# Reading an antibody interface on a bacterial monooxygenase

The target is an antibiotic biosynthesis monooxygenase from Burkholderiales; the sequence shown may be one domain of it. The binder is an antibody Fv with a heavy chain (HC) and a light chain (LC). Every structure and every change in binding here is computed, not measured.

Target sequence: MIIEVTTLHIHPGQNQAFEAAITQAAQSFIAPFPGCLGYSIRRCIEERSQYVIEIRWKTLEDHMEGFRKSKVFTAWRAAISEHFAQAPGTFHYECLEQYSA

Starting binder, HC then LC: VH: QVQLLESGGKLVKPGGSLRLSCAASGFTKDLLGDIWIRQAPGKGLEWISYIFGSGRRKIYADSLMGRFTISRDNAKNSLYLQMNSLRTEDTAVYYCARFSVALGERAWDVDLELHWGQGTLVTVSS VL: DIVMTQSPLSLPVTPGEPASISCRSSQSFDDDWHGNDLEWYLQKPGQSPQLLIYLVSNRESGVPDRFSGSGSGTDFTLKISRVEAEDAGVYYCMQEVNHRYTFGGGTKVEIK

Residues are numbered sequentially along each chain, not by an antibody scheme.

The site mixes greasy and charged surface. A target helix offers Ala78 and the acidic Glu82, which face HC Leu32, Phe52 and Ser54. Basic Lys71 and Arg77 pair with acidic binder residues, among them HC Asp111 and LC Asp37, Glu60 and Glu96. LC Trp33 packs among Phe73, Trp76, Ile80, Phe84 and Pro88, while HC Trp108 covers Phe33 and Pro34. Each variant below is compared with the current lead, which at first is the starting binder.

## Heavy-chain CDR1 and CDR2 on the helix

Consider HC Leu32Val/Ser54His. In the starting binder, Leu32 of CDR-H1 packs on target Ala78, and Ser54 of CDR-H2 hydrogen-bonds to Glu82. Is this pair of edits worth making?

Prediction: Probably not; binding is expected to fall sharply. The model no longer settles on a reliable complex, so there are no new contacts to read. Valine's smaller side chain may fill less space beside the alanine, but the edits come together and neither can be blamed alone. The lead is unchanged.

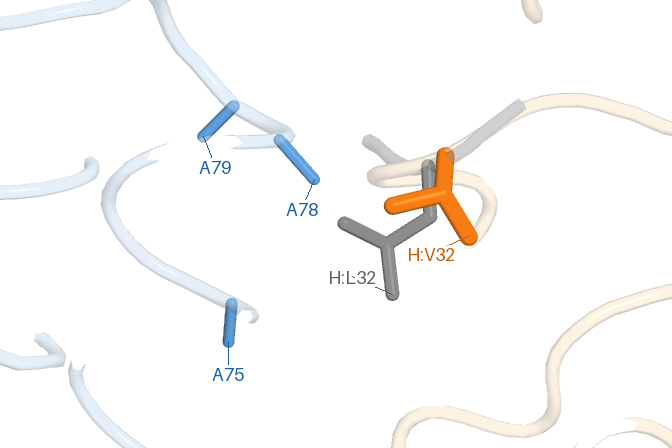
HC Leu32Val near target Ala75, Ala78 and Ala79, with the old side chain in gray, the new one in orange and the target in blue. These views use one predicted model apiece and draw its polar contacts as dashes; a bond that most other predictions lack is treated as absent in the text.

## Light-chain CDR1 and CDR3

True or false: LC Asp32Leu/Gly35Pro boosts the binder's affinity for the target. Both residues sit in CDR-L1. Asp32 packs on Thr90 and its backbone hydrogen-bonds to Arg68; Gly35 has no steady contact.

Prediction: True, affinity goes up. Leu32 now packs on Met64 and Thr90, and Pro35 on Arg68 and Phe73. Nearby, LC Asp30 gains a salt bridge with Arg68. Nonpolar side chains plausibly suit Met64 and Phe73, though the gain belongs to the pair. Both edits are carried forward.

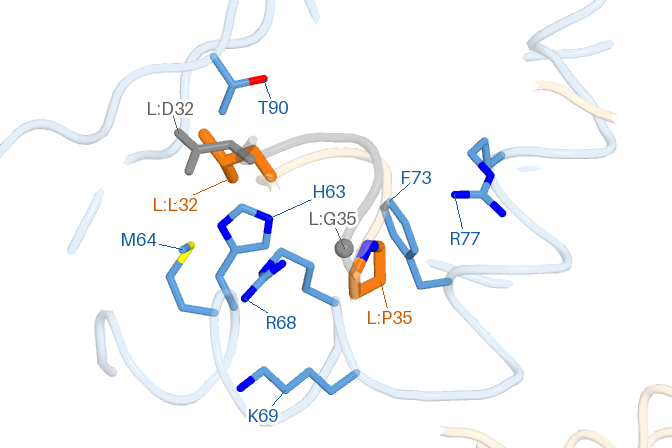
LC Asp32Leu/Gly35Pro near target Met64, Arg68, Phe73 and Thr90.

Does LC His99Phe bring about stronger binding than that of the current lead? His99, in CDR-L3, packs on target Ala78 and hydrogen-bonds to Ser81.

Prediction: Yes, stronger binding results. Phe99 gives up that hydrogen bond but packs on Arg77, Ala78 and Ser81. LC Trp33 also loses two hydrogen bonds, to Arg77 and Thr90. The likely reason is that a nonpolar ring suits this patch better than a polar one. Phe99 joins the lead.

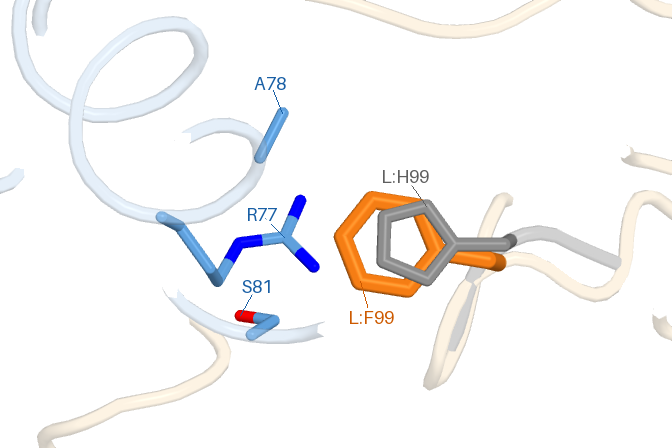
LC His99Phe near target Arg77, Ala78 and Ser81.

## Heavy-chain CDR2 around Glu82

Determine whether binding rises after HC Ser54Lys. Ser54 still hydrogen-bonds to the target's Glu82.

Prediction: Yes, it rises. Lys54 packs on Glu82 and its backbone hydrogen-bonds there, as do the backbones of HC Gly55 and Arg56. HC Arg57 loses a hydrogen bond to Glu82's backbone. A positive charge probably suits this acidic spot, although the model shows no salt bridge from Lys54. Lys54 is kept.

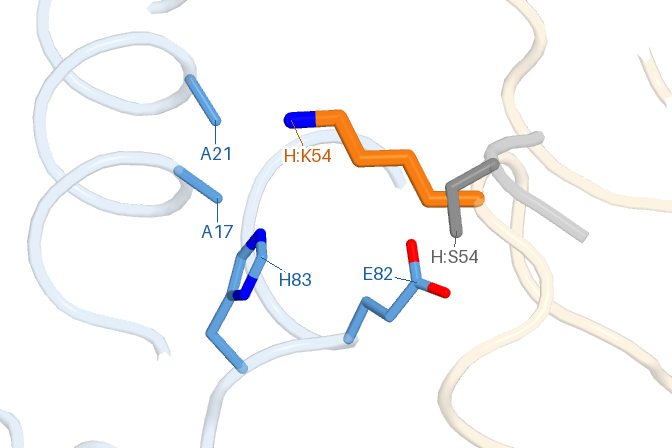
HC Ser54Lys near target Ala17, Ala21, Glu82 and His83.

Now think about HC Arg57Thr. In the lead, Arg57's side chain hydrogen-bonds to the backbone of Ser81 and packs on Glu82. Worth it?

Prediction: Probably not; binding is expected to fall. Thr57 still packs on Glu82 but loses the bond to Ser81. HC Leu32, Phe52 and Lys54 each lose a contact as well. Threonine is shorter and uncharged, which likely serves an acidic neighbor less well. Arg57 stays.

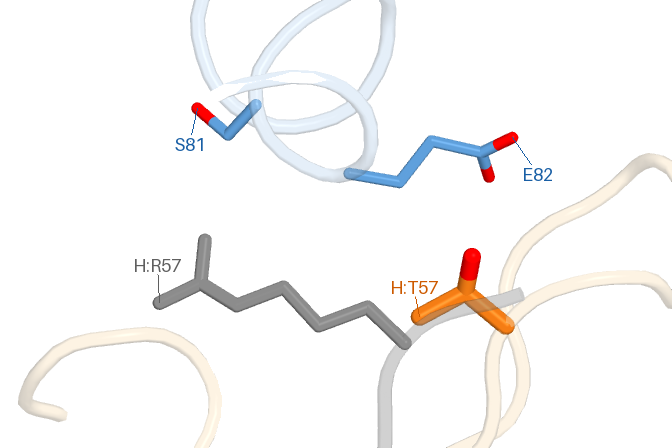
HC Arg57Thr near target Ser81 and Glu82.

## Contacts shared by both chains

True or false: HC Leu32Val/LC Phe99Leu strengthens the binder's hold on the target. Leu32 now packs on Ala75, Ala78 and Ala79, and Phe99 on Arg77, Ala78 and Ser81.

Prediction: False; affinity drops by a wide margin. The modelled complex is too uncertain to show what replaces those contacts. Both edits shrink a nonpolar side chain, so lost packing is a fair guess, but its source can't be split between them. The lead keeps Leu32 and Phe99.

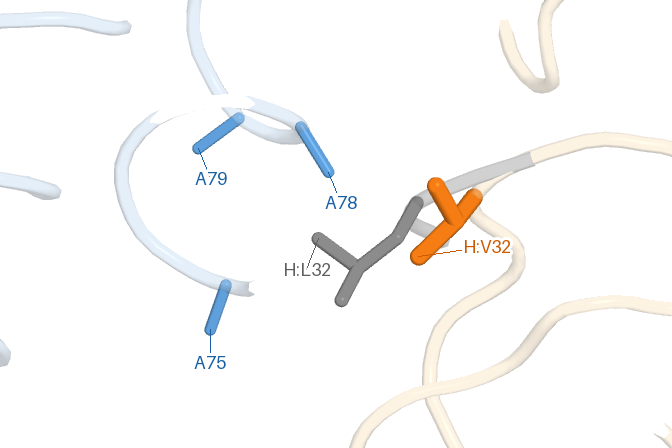
HC Leu32Val near target Ala75, Ala78 and Ala79.

Does HC Lys54Ile/LC Tyr54Pro give stronger binding than the current lead? HC Lys54 packs on Glu82 and bonds to it through its backbone. LC Tyr54, a framework residue, packs on target Lys71.

Prediction: No, binding weakens greatly. Again the model offers no trustworthy placement. Isoleucine removes a positive charge beside Glu82 and proline removes an aromatic ring beside Lys71; either loss could matter, and this variant can't separate them. Neither edit is adopted.

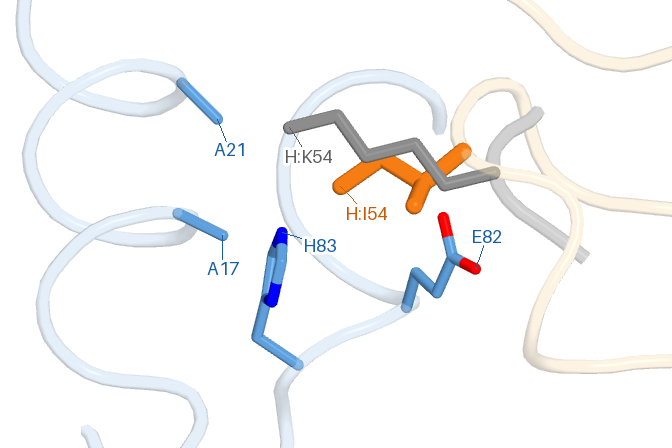
HC Lys54Ile near target Ala17, Ala21, Glu82 and His83.

Determine whether binding rises after HC Ala107Val/LC Phe99Asp. Ala107, in CDR-H3, only grazes Pro32 of the target, while Phe99 keeps its packing on Arg77, Ala78 and Ser81.

Prediction: No, it falls. Val107 packs on Pro32, but Asp99 merely skims Ser81. LC Trp33 gains contacts with Thr6, Trp76 and Arg77, which evidently don't compensate. Aspartate is small and charged, so it probably can't replace the ring's packing, though valine's share is unknown. The lead stands.

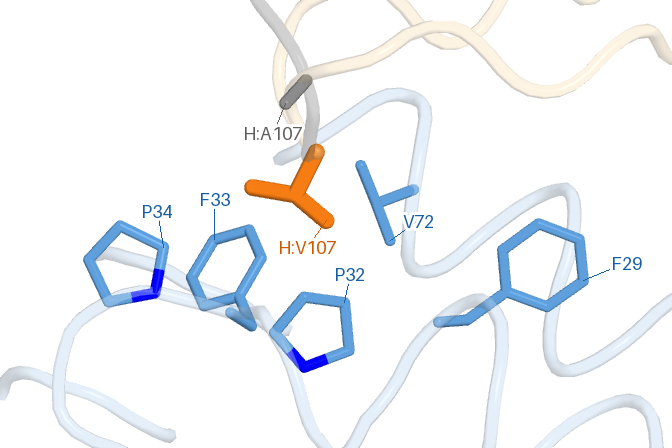
HC Ala107Val near target Phe29, Pro32, Phe33, Pro34 and Val72, with the old binder laid onto the new pose.

## The greasy heavy-chain contacts on the helix

Think about HC Leu32Asn, a single edit. Leu32 packs on the target's Ala75, Ala78 and Ala79. Is it worth trying?

Prediction: Probably not; a severe loss of binding is expected. Asn32 has only a marginal contact with Ala78, and HC Lys54 loses its backbone bond to Glu82. A polar side chain is likely a poor match for a row of alanines. Leu32 remains.

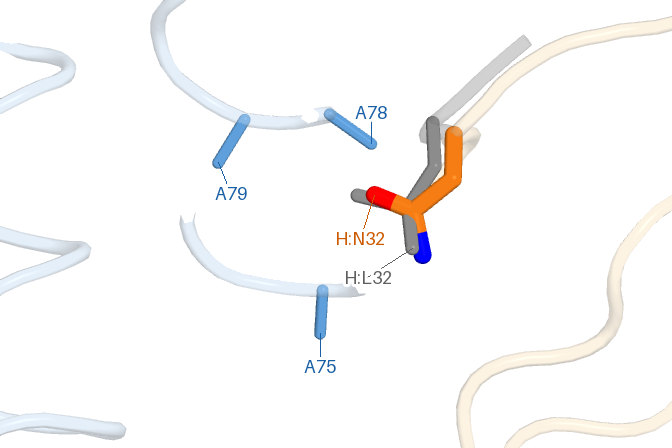
HC Leu32Asn near target Ala75, Ala78 and Ala79.

True or false: HC Phe52His raises the binder's affinity for the target. Phe52, in CDR-H2, packs on target Ser81 and Glu82.

Prediction: False; affinity falls steeply. No dependable complex emerges, so the new contacts are unknown. Histidine keeps an aromatic ring but is more polar, which suggests that Phe52's nonpolar character matters. Phe52 stays in the lead.

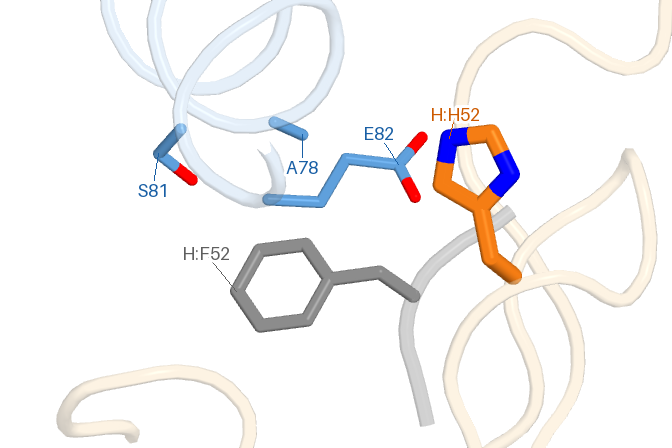
HC Phe52His near target Ala78, Ser81 and Glu82.

## Light-chain CDR1, then back to heavy-chain CDR2

Does LC His34Ile bring stronger binding than the current lead? His34, in CDR-L1, lies at the edge of the interface, just reaching Arg77 of the target.

Prediction: No; binding roughly matches the lead. Ile34 makes equally marginal contact with Arg68 and Arg77. LC Trp33 gains some contacts and loses Phe73. With so little touching the target before or after, a small effect is unsurprising. The lead keeps His34.

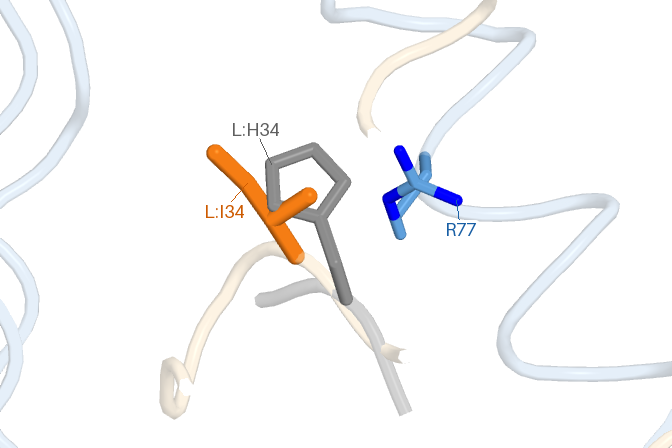
LC His34Ile near target Arg77.

Determine whether binding rises after HC Gly53Thr/Ala107Gly. Gly53 has a slight contact with Glu82, and Ala107 a slight one with Pro32.

Prediction: Yes, it rises. Yet Thr53 and Gly107 touch the same target residues just as lightly. LC Trp33 gains Thr6, while HC Leu112 loses its backbone bond to Lys71. These contacts don't explain the gain, nor which edit supplies it. Both are carried forward.

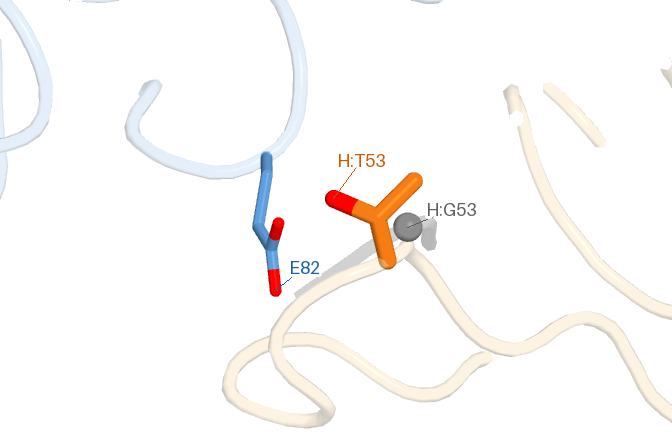
HC Gly53Thr near target Glu82.

HC Arg57Thr can be asked again in this new lead, where Arg57 still bonds to Ser81's backbone and packs on Glu82. Is it worth it now?

Prediction: Probably not; binding is again expected to fall. Thr57 hydrogen-bonds to Glu82 and packs on it, and LC Asp37 gains a salt bridge with Arg77. Still, HC Leu32, Phe52 and Lys54 lose contacts. The missing positive charge remains a plausible reason. Arg57 is retained.

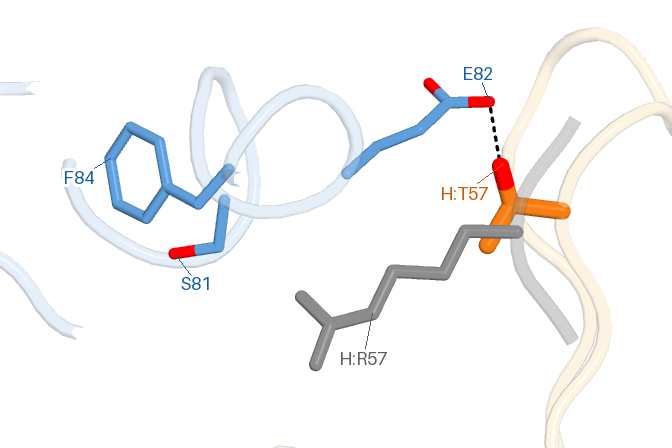
HC Arg57Thr near target Ser81, Glu82 and Phe84, in the updated lead.

True or false: HC Arg57Ser/LC Tyr54Arg improves affinity. HC Arg57 has the contacts just described, and LC Tyr54 packs on Lys71.

Prediction: False; affinity goes down. Ser57 hydrogen-bonds to Glu82 and packs on it, and Arg54 still packs on Lys71. HC Leu32 loses Ala75 and Ala79, and Phe52 loses Ser81. Serine drops a charge that suits Glu82, and arginine places one beside a like-charged lysine; either may contribute. The lead holds.

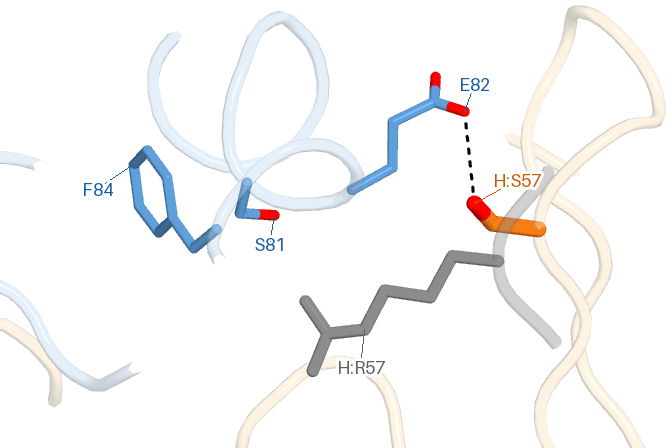
HC Arg57Ser near target Ser81, Glu82 and Phe84.

Does HC Arg57Thr/LC Leu32Tyr outperform the current lead? Arg57 is as before, and LC Leu32 packs on Met64 and Thr90 of the target.

Prediction: No, binding weakens. This happens even though Tyr32 touches more of the target, adding His63, Arg68 and Phe73, and Thr57 bonds to Glu82. Arg57Thr alone is already unfavorable, so it may account for the loss, leaving tyrosine's own effect unresolved. Neither edit is taken.

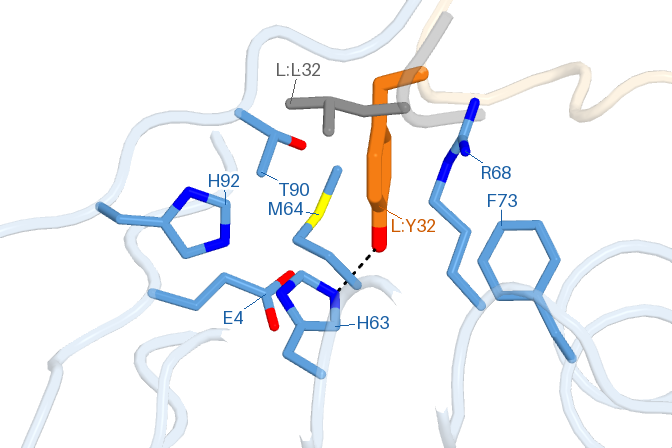
LC Leu32Tyr near target His63, Met64, Arg68, Phe73 and Thr90.

## The whole interface

The overall best is therefore the lead carrying HC Gly53Thr, Ser54Lys and Ala107Gly with LC Asp32Leu, Gly35Pro and His99Phe. It is predicted to bind far better than the starting binder.

Best design, HC then LC: VH: QVQLLESGGKLVKPGGSLRLSCAASGFTKDLLGDIWIRQAPGKGLEWISYIFTKGRRKIYADSLMGRFTISRDNAKNSLYLQMNSLRTEDTAVYYCARFSVALGERGWDVDLELHWGQGTLVTVSS VL: DIVMTQSPLSLPVTPGEPASISCRSSQSFDDLWHPNDLEWYLQKPGQSPQLLIYLVSNRESGVPDRFSGSGSGTDFTLKISRVEAEDAGVYYCMQEVNFRYTFGGGTKVEIK

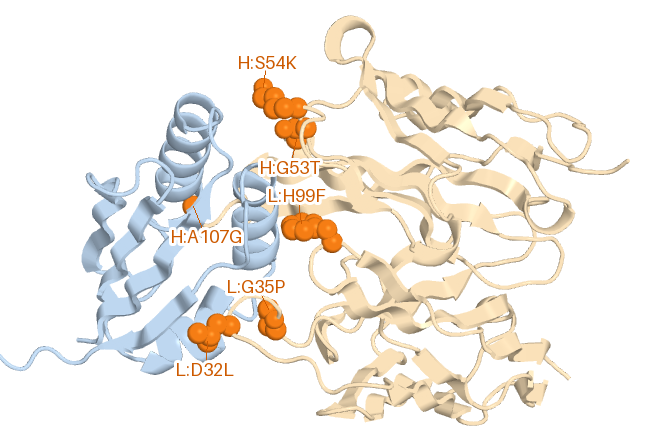
The whole final complex, with the target in pale blue, the binder in pale orange and the side chains that differ from the start as orange spheres.

What does this target want from a binder? Along the helix, the predictions favor nonpolar side chains: leucine at HC 32 over asparagine, and phenylalanine at HC 52 over histidine. Valine at HC 32 appears only in failing pairs, so its own cost is uncertain.

Around Glu82, they favor positive charge. Lysine beats serine at HC 54, and arginine at HC 57 beats threonine in two separate leads, even when threonine bonds to Glu82.

At LC 99, phenylalanine is favored over histidine; leucine and aspartate do poorly there, but only alongside other edits. In CDR-L1, leucine at 32 and proline at 35 help as a pair, while position 34 seems tolerant. HC 53 and 107 improve together for reasons the contacts don't reveal.

The predictions advise against trading greasy contacts for polar ones on the alanine face, or removing positive charge near Glu82. They also caution that a longer list of contacts doesn't guarantee stronger predicted binding.